The site on this HAD family hydrolase, from an unclassified Streptomyces, posed a problem of mixed chemistry. Greasy helix faces lay beside loops with exposed backbone and charged side chains, so a binder had to cover the former while leaving polar partners for the latter. The binder was a nanobody, numbered here sequentially along its chain. All structures and binding effects were computed predictions, not measurements.

Target sequence: MSDTVAPITPITAKTRQVPRRAAFFDVGGTLVRRALWNEPGLAAYVRHAVAGDLMVLVSSSPLPVVAPLAARLGADEMLTCMRGRGKGYAARTLMREYGFDPADCSAYADEAADLALLTEVGNPVVVGDDPVLLRRARRSTWPVLGDD

Starting nanobody: QVQLVESGGGSVQAGGSLRLSCAASGSTLSDYIIGWFRQAPGKEREGVAALLGTTGIPYYADSVKGRFTVSLDNAKNTVYLQMNSLKPEDTALYYCAARPLSYTSDKYTFGFPYWGQGTQVTVSA

A model of the two together, with the target as the first chain:
């Protein structure tokens, strides 16, 4: 084993962990389904956290409902009280504020109403089995996370 | 603040196994996402496995899936990385790191602010 003192500084440098892209997670149906954790969604969430993405929860619910979930998940940002096209607009605004390229960002959602969010990023992922989203995923070659 | 100390690294021939340990003090690991990262010389650091402390749900990079297993022993406040079917490409300095599970827009730093010193894994052909 090499000496323990030499390599610590570059590895512990907090200032090197700057997000370059965002991962947007719609909450209902994507991370939580039928009042239970949705394991495929949570596995994706952990993957993006490890990749160093800015972890963003997107929800139609108000802050008091989303905040406890954000705390349990360690989210960086919350976009609350957002619906339909509002989710897309909010995601685009966040990406512009951080200077992220949308082509590098990801989004996870489970309902046709969330199509606006999915179309804002270069790496959209459909969760679950919404028929409209599944048809779009087939046509556009979007990955699908199932709870099969 | 949590402090992390890795152990269990060493040299092994391809096909062999090693188990890395990351003992934590100062805070309970179930309050974190705990990740294993590795960095080979001249390469960027990459995440290989992680665990959401509140649920136990793991993540594995494609390059290690099926070969590595991450686990948390809450009683010992220690996270493990079981590495099986090791390949020369797995040679790297391995680190454990912790990301707090508290919501705040002004976290210490983005990502994983707490890191161990690392343990070397060398896999010979």

At the start, the nanobody's CDR2 lay along the target helix running through E39 to V50. CDR3 reached a second helix at A71 and L73, and the loops around P19, G52 and D76.

## Candidate 1: L101S and F112Y

Binder L101 rested on the target's L73, while F112 touched its V50 and made a backbone hydrogen bond to its Q17. In this variant, the predicted interaction was greatly weakened, and the starting design stayed. No reliable complex emerged. Both mutations put hydroxyls at greasy contacts, which may have been costly.

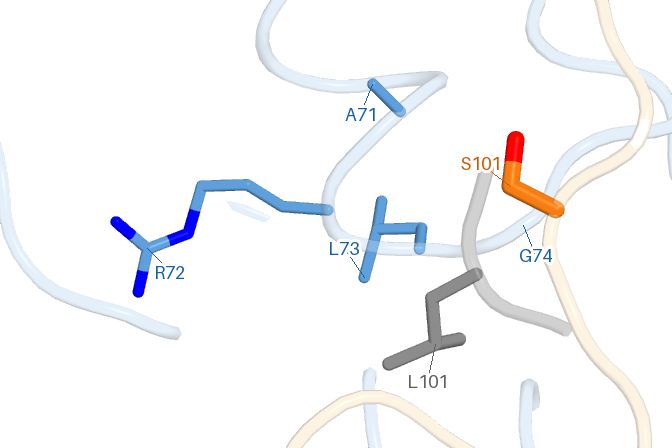
L101S overlaid on the earlier pose near target A71 to G74, with the old side chain gray, the new one orange and target residues blue. These views use one predicted model apiece and draw its polar contacts as dashes; the text counts only contacts that most of the models share.

## Candidate 2: L52R and G111T

Binder L52 leaned on target L42, and G111 grazed target Q17. When the pair was modeled, the complex was severely destabilized, with no trustworthy pose. A charge against a hydrophobic helix face could explain this, as could a side chain where only glycine fitted.

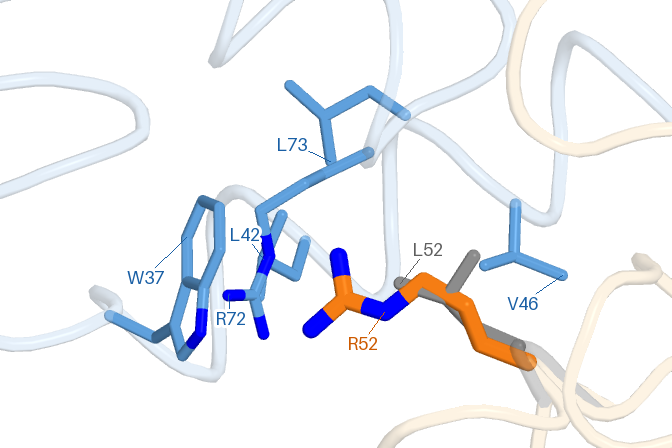
L52R overlaid on the earlier pose, with target W37, L42, V46, R72 and L73.

## Candidate 3: I57W and F110W

Binder I57 covered target E39, L42 and A43, and F110 nestled among target V18, P19, G52, D53, L54 and D76. According to the model, these mutations likely diminished binding. W57 kept the same helix partners, but W110 held only P19, suggesting that the indole fitted poorly where the phenyl ring had sat.

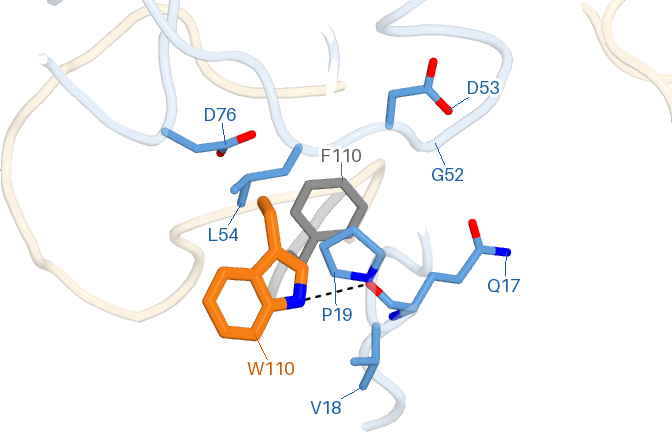
F110W beside target Q17 to P19, G52 to L54 and D76.

## Candidate 4: Y103F and K107E

Binder Y103 lay against target A70, A71 and M78, while K107 had no lasting partner. Here the predicted interaction was strengthened, and this became the working design.

The nanobody settled differently. F103 had no persistent contact, and E107 only brushed target R16. Binder T54 gained a hydrogen bond to the backbone of target R72, and L101 moved from target L73 to G74. The benefit may have come from this reseating or from a friendlier charge near R16, but neither mutation was tested alone.

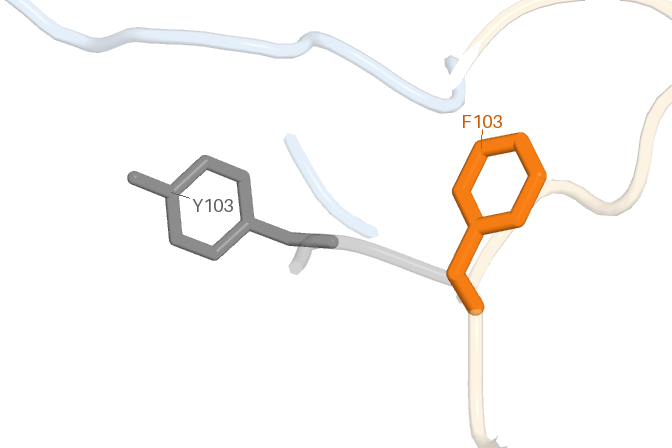
Y103F with the old binder laid onto the new pose, and no target residue close enough to draw.

## Candidate 5: I57F and F110L

Binder I57 sat on the target's E39 to A43 stretch, and F110 between its loops. Modeling these mutations left the complex much less stable. F57 kept its partners, but L110 reached only target P19, L54 and D76, and the displaced binder lost the bond from T54 to target R72. Leucine probably could not replace the ring's broad, flat surface.

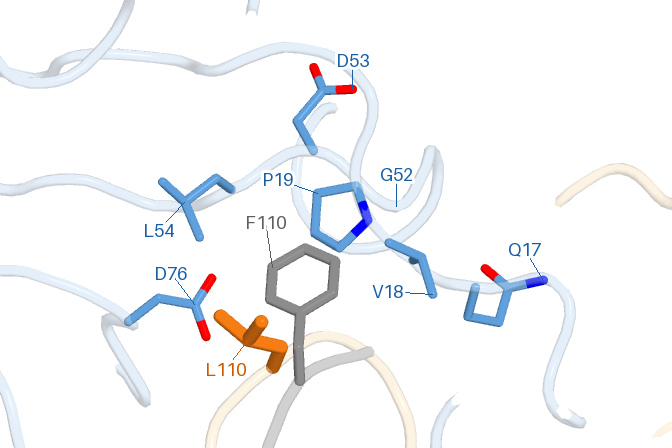
F110L with target Q17 to P19, G52 to L54 and D76.

## Candidate 6: Y59Q and R99Q

Binder Y59 spanned target V46, R47 and V50. R99 formed a salt bridge with target D76 and a hydrogen bond to the G74 backbone. The model suggested a large loss of binding and could not place the nanobody reliably. An aromatic cover and a charge pair disappeared together, and either might have been responsible.

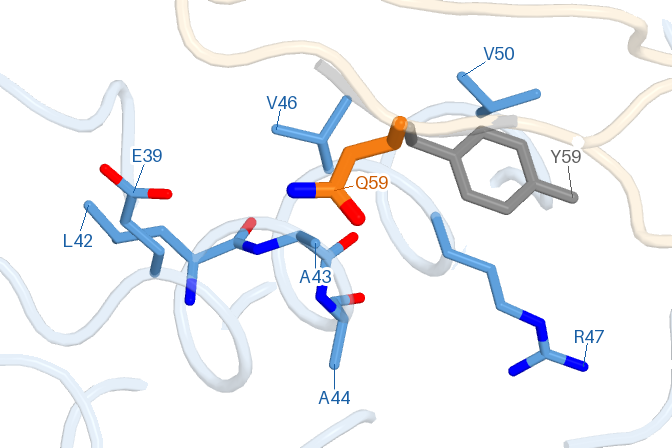
Y59Q overlaid on the earlier pose, with target residues including V46, R47 and V50.

## Candidate 7: L101I and G111W

Binder L101 touched target G74, and G111 skimmed target Q17. The predicted interaction was far weaker in this variant, with no dependable pose. Tryptophan in place of glycine was the more drastic change and may have crowded the neighboring F110, although isoleucine's branching could also have mattered.

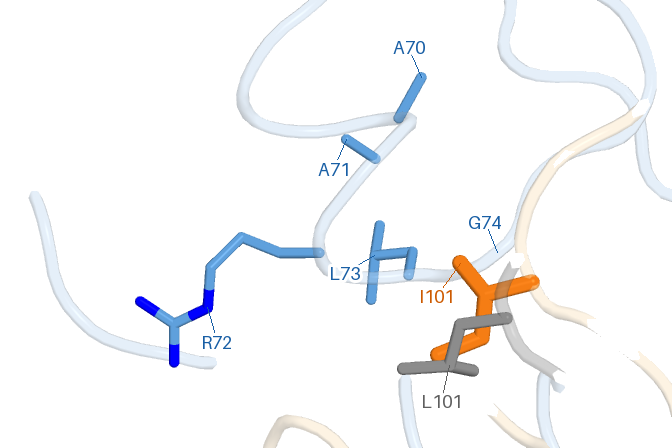
L101I near target A70 to G74.

## Candidate 8: T54S and S102V

Binder T54 hydrogen-bonded to the backbone of target R72, while S102 made no regular contact. When these mutations were modeled, the complex was stabilized, and this became the working design, retaining Y103F and K107E.

S54 kept the bond, added another from its own backbone to R72, and nestled against that residue. V102 met target A71, and binder L52 gained target V46. Dropping threonine's methyl may have allowed a closer approach while valine supplied a hydrophobic contact, though their shares could not be separated.

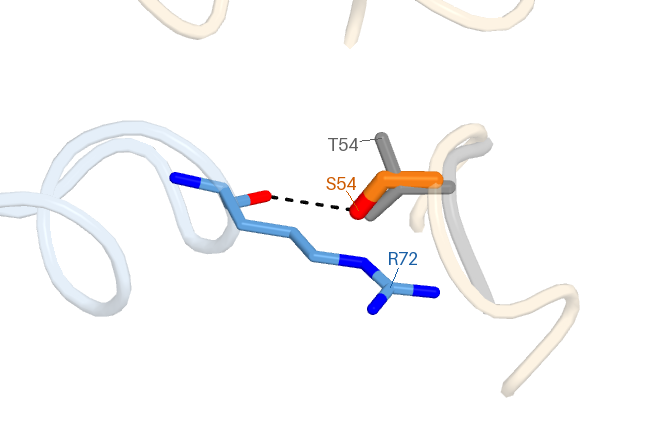
T54S beside target R72.

## Candidate 9: P58I and F110I

Binder P58 grazed target A43, while F110 now touched target Q17 as well as its earlier partners. By the model's account, these mutations likely reduced binding. I58 still only grazed A43, and I110 retained just P19, L54 and D76. The binder moved, and its L52 left target L73. Isoleucine apparently covered too little of the phenylalanine's site.

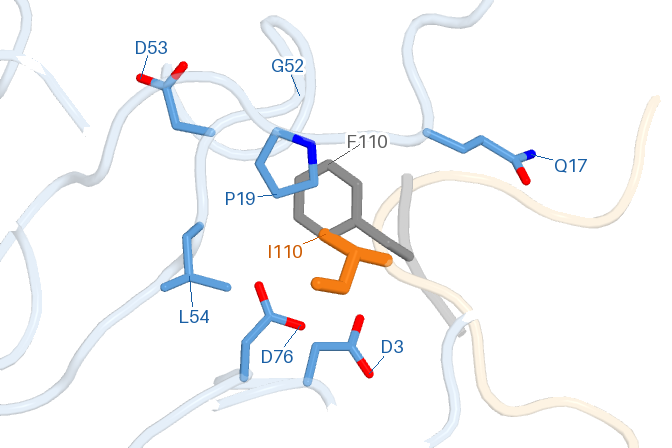
F110I with target residues including Q17, P19, G52 to L54 and D76.

## Candidate 10: I57F and F110L

This pair was revisited on the newer working design, where binder I57 still lay on the target helix and F110 between the loops. The predicted interaction was sharply weakened. F57 held its contacts, L110 kept only target P19, L54 and D76, and binder L52 slid off target V46 and L73. The gains around R72 evidently could not compensate.

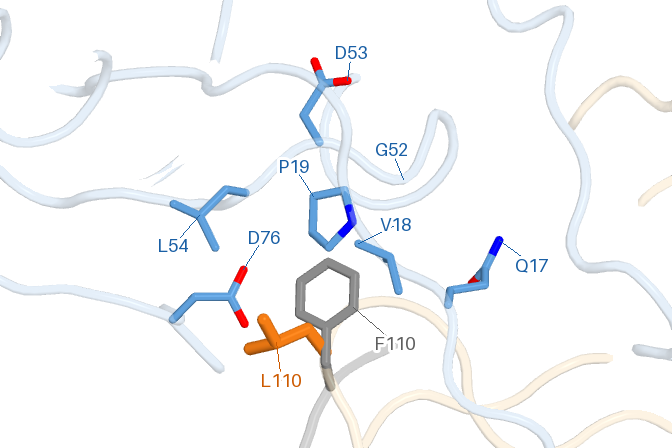
F110L among target Q17 to P19, G52 to L54 and D76.

## Candidate 11: A50L and F110V

Binder A50 lightly touched target V46 and V50, and F110 occupied its site by target P19. The modeled complex was strongly destabilized, and no credible arrangement was found. Valine probably underfilled one site, while leucine may have crowded the other.

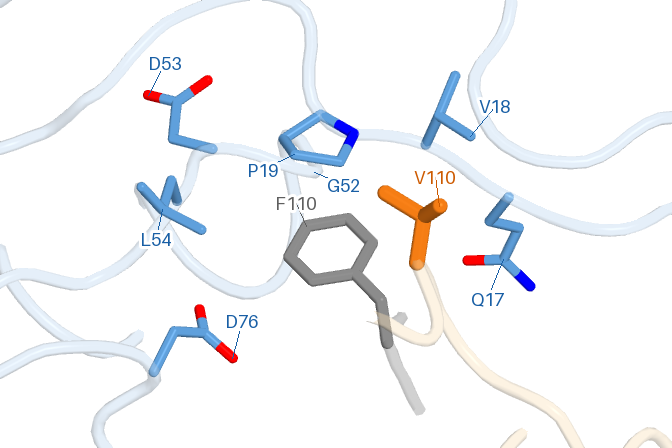
F110V overlaid on the earlier pose, with target Q17 to P19, G52 to L54 and D76.

## Candidate 12: S54F and F110L

Binder S54 hydrogen-bonded to target R72, and F110 bridged the target loops. The model pointed to much poorer binding. F54 lay against target W37 and R72 without serine's bonds, and L110 kept only P19 and D76. In the altered pose, binder D31 formed a salt bridge with R72, which apparently did not offset the losses.

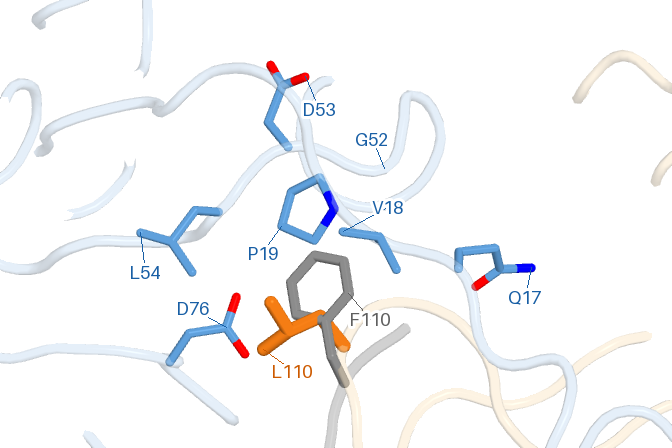
F110L near target Q17 to P19, G52 to L54 and D76.

## Candidate 13: R99K and F110L

Binder R99 engaged target G74 and D76, with F110 also touching D76. In this variant, the predicted interaction was greatly weakened. K99 preserved the salt bridge but not the bond to G74, and L110 touched only P19. The binder shifted, pulling its V102 off target A71. Lysine's single amino group probably could not do both of arginine's jobs, although the leucine confounded the comparison.

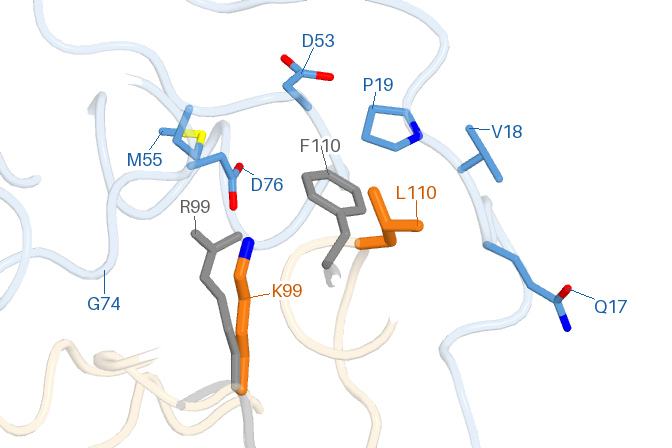
F110L and R99K with target residues including P19, D53, G74 and D76.

## Candidate 14: L52I and I57A

Binder L52 touched target V46 and L73, and I57 covered target E39, L42 and A43. Once these mutations were modeled, the complex was far less stable. In a changed pose, I52 kept only V46 and A57 only L42. Thinner hydrophobic coverage of the helices was the likely cause.

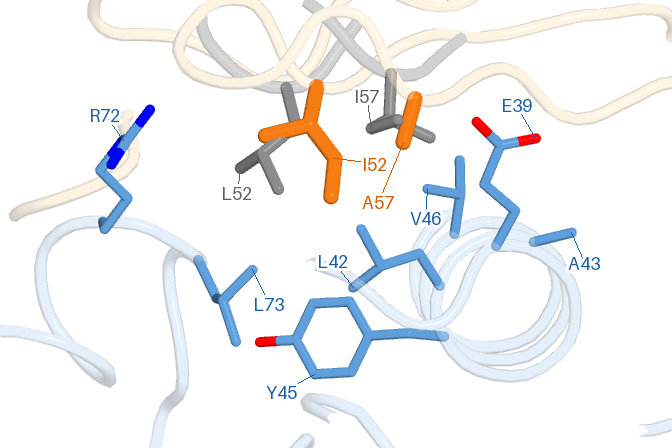
L52I and I57A with target residues including E39, L42, A43, V46 and L73.

## Candidate 15: S54Y and P58F

Binder S54 was bonded to target R72, and P58 just reached target A43. From the model, these mutations likely cut binding substantially. Y54 touched W37 and R72 and retained a bond to the R72 backbone, while F58 found no stable partner. The binder moved, its L101 gaining target L73 and a backbone bond to G74 as L52 lost L73. The contacts did not explain so large a drop, though bulk at 54 or losing proline's rigidity may have contributed.

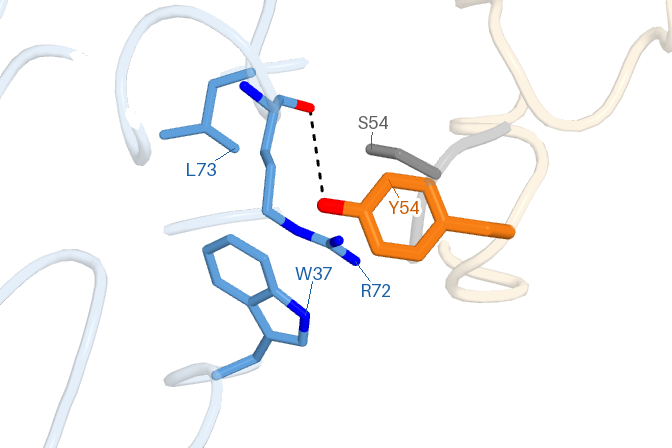
S54Y with target W37, R72 and L73.

## Candidate 16: S54E and I57W

Binder S54 sat against target R72, and I57 against target E39, L42 and A43. The predicted interaction was much weaker, and no convincing pose remained. Glutamate might have paired with arginine, but it cannot donate serine's hydrogen bond to a backbone carbonyl. W57 had been accommodated in candidate 3, which cast more suspicion on E54.

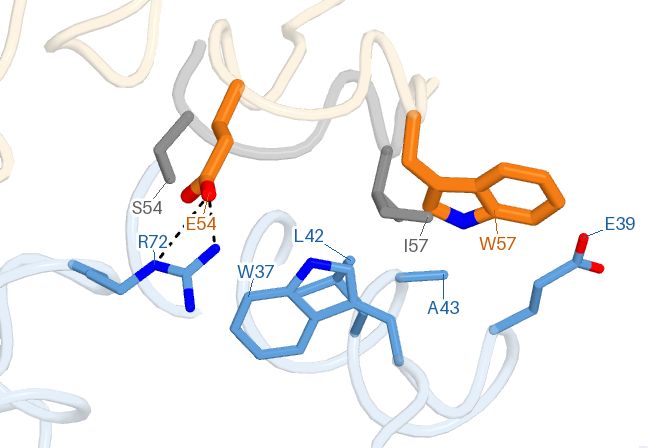
I57W and S54E with target W37, E39, L42, A43 and R72.

## Candidate 17: T55L and F110K

Binder T55 touched target W37, and F110 lay between the target loops. The modeled complex was heavily destabilized. L55 kept W37. K110 gained a salt bridge to target E77 and hydrogen bonds to R16 and Y98, but abandoned Q17 to P19, G52 and D53. The reoriented binder also lost the bond from S54 to the R72 backbone. The new polar contacts seemed a poor exchange for the buried ring.

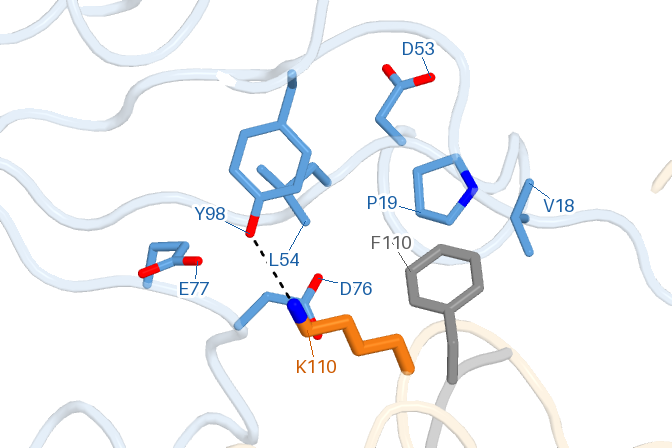
F110K with target V18, P19, D53, L54, D76, E77 and Y98.

## What this target wants

Candidate 8 was the best design, carrying T54S, S102V, Y103F and K107E. Its interface was confidently modeled, and its predicted binding was far better than at the start.

Final nanobody: QVQLVESGGGSVQAGGSLRLSCAASGSTLSDYIIGWFRQAPGKEREGVAALLGSTGIPYYADSVKGRFTVSLDNAKNTVYLQMNSLKPEDTALYYCAARPLVFTSDEYTFGFPYWGQGTQVTVSA

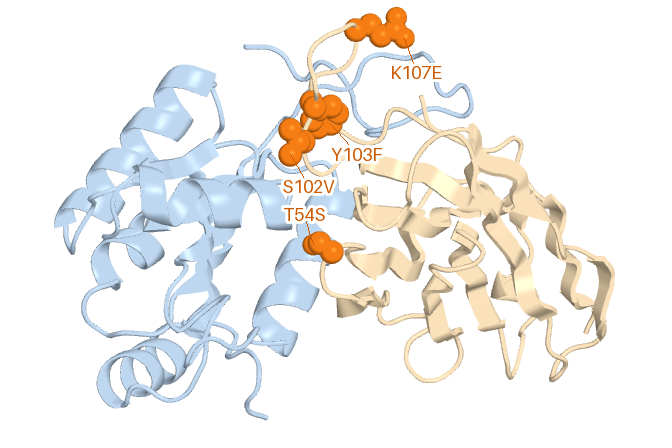
The whole final complex, with the target pale blue, the binder pale orange and side chains that differ from the start as orange spheres.

Because mutations came in pairs, preferences at single positions remain inferences. The clearest was for phenylalanine at binder 110, between the target's Q17 to P19 and G52 to L54 segments and D76. Every variant with a larger, aliphatic or charged residue there fared worse. Nearby, the predictions favor arginine at 99 for target D76 and G74, glycine at 111, and phenylalanine at 112 for target Q17 and V50.

Along the target's E39 to V50 helix, they favor hydrophobic cover from binder L52, I57 and Y59, with framework F37 on target V50. At the other helix, they favor a small hydroxyl at binder 54 for the backbone of target R72, with V102 on target A71 and L101 on target G74. F103 and E107 were favored together despite making little direct contact.

The predictions argue against bulk or negative charge at binder 54, thinning the cover on the helices, and trading hydrophobic contacts for polar ones, even when a new salt bridge appears.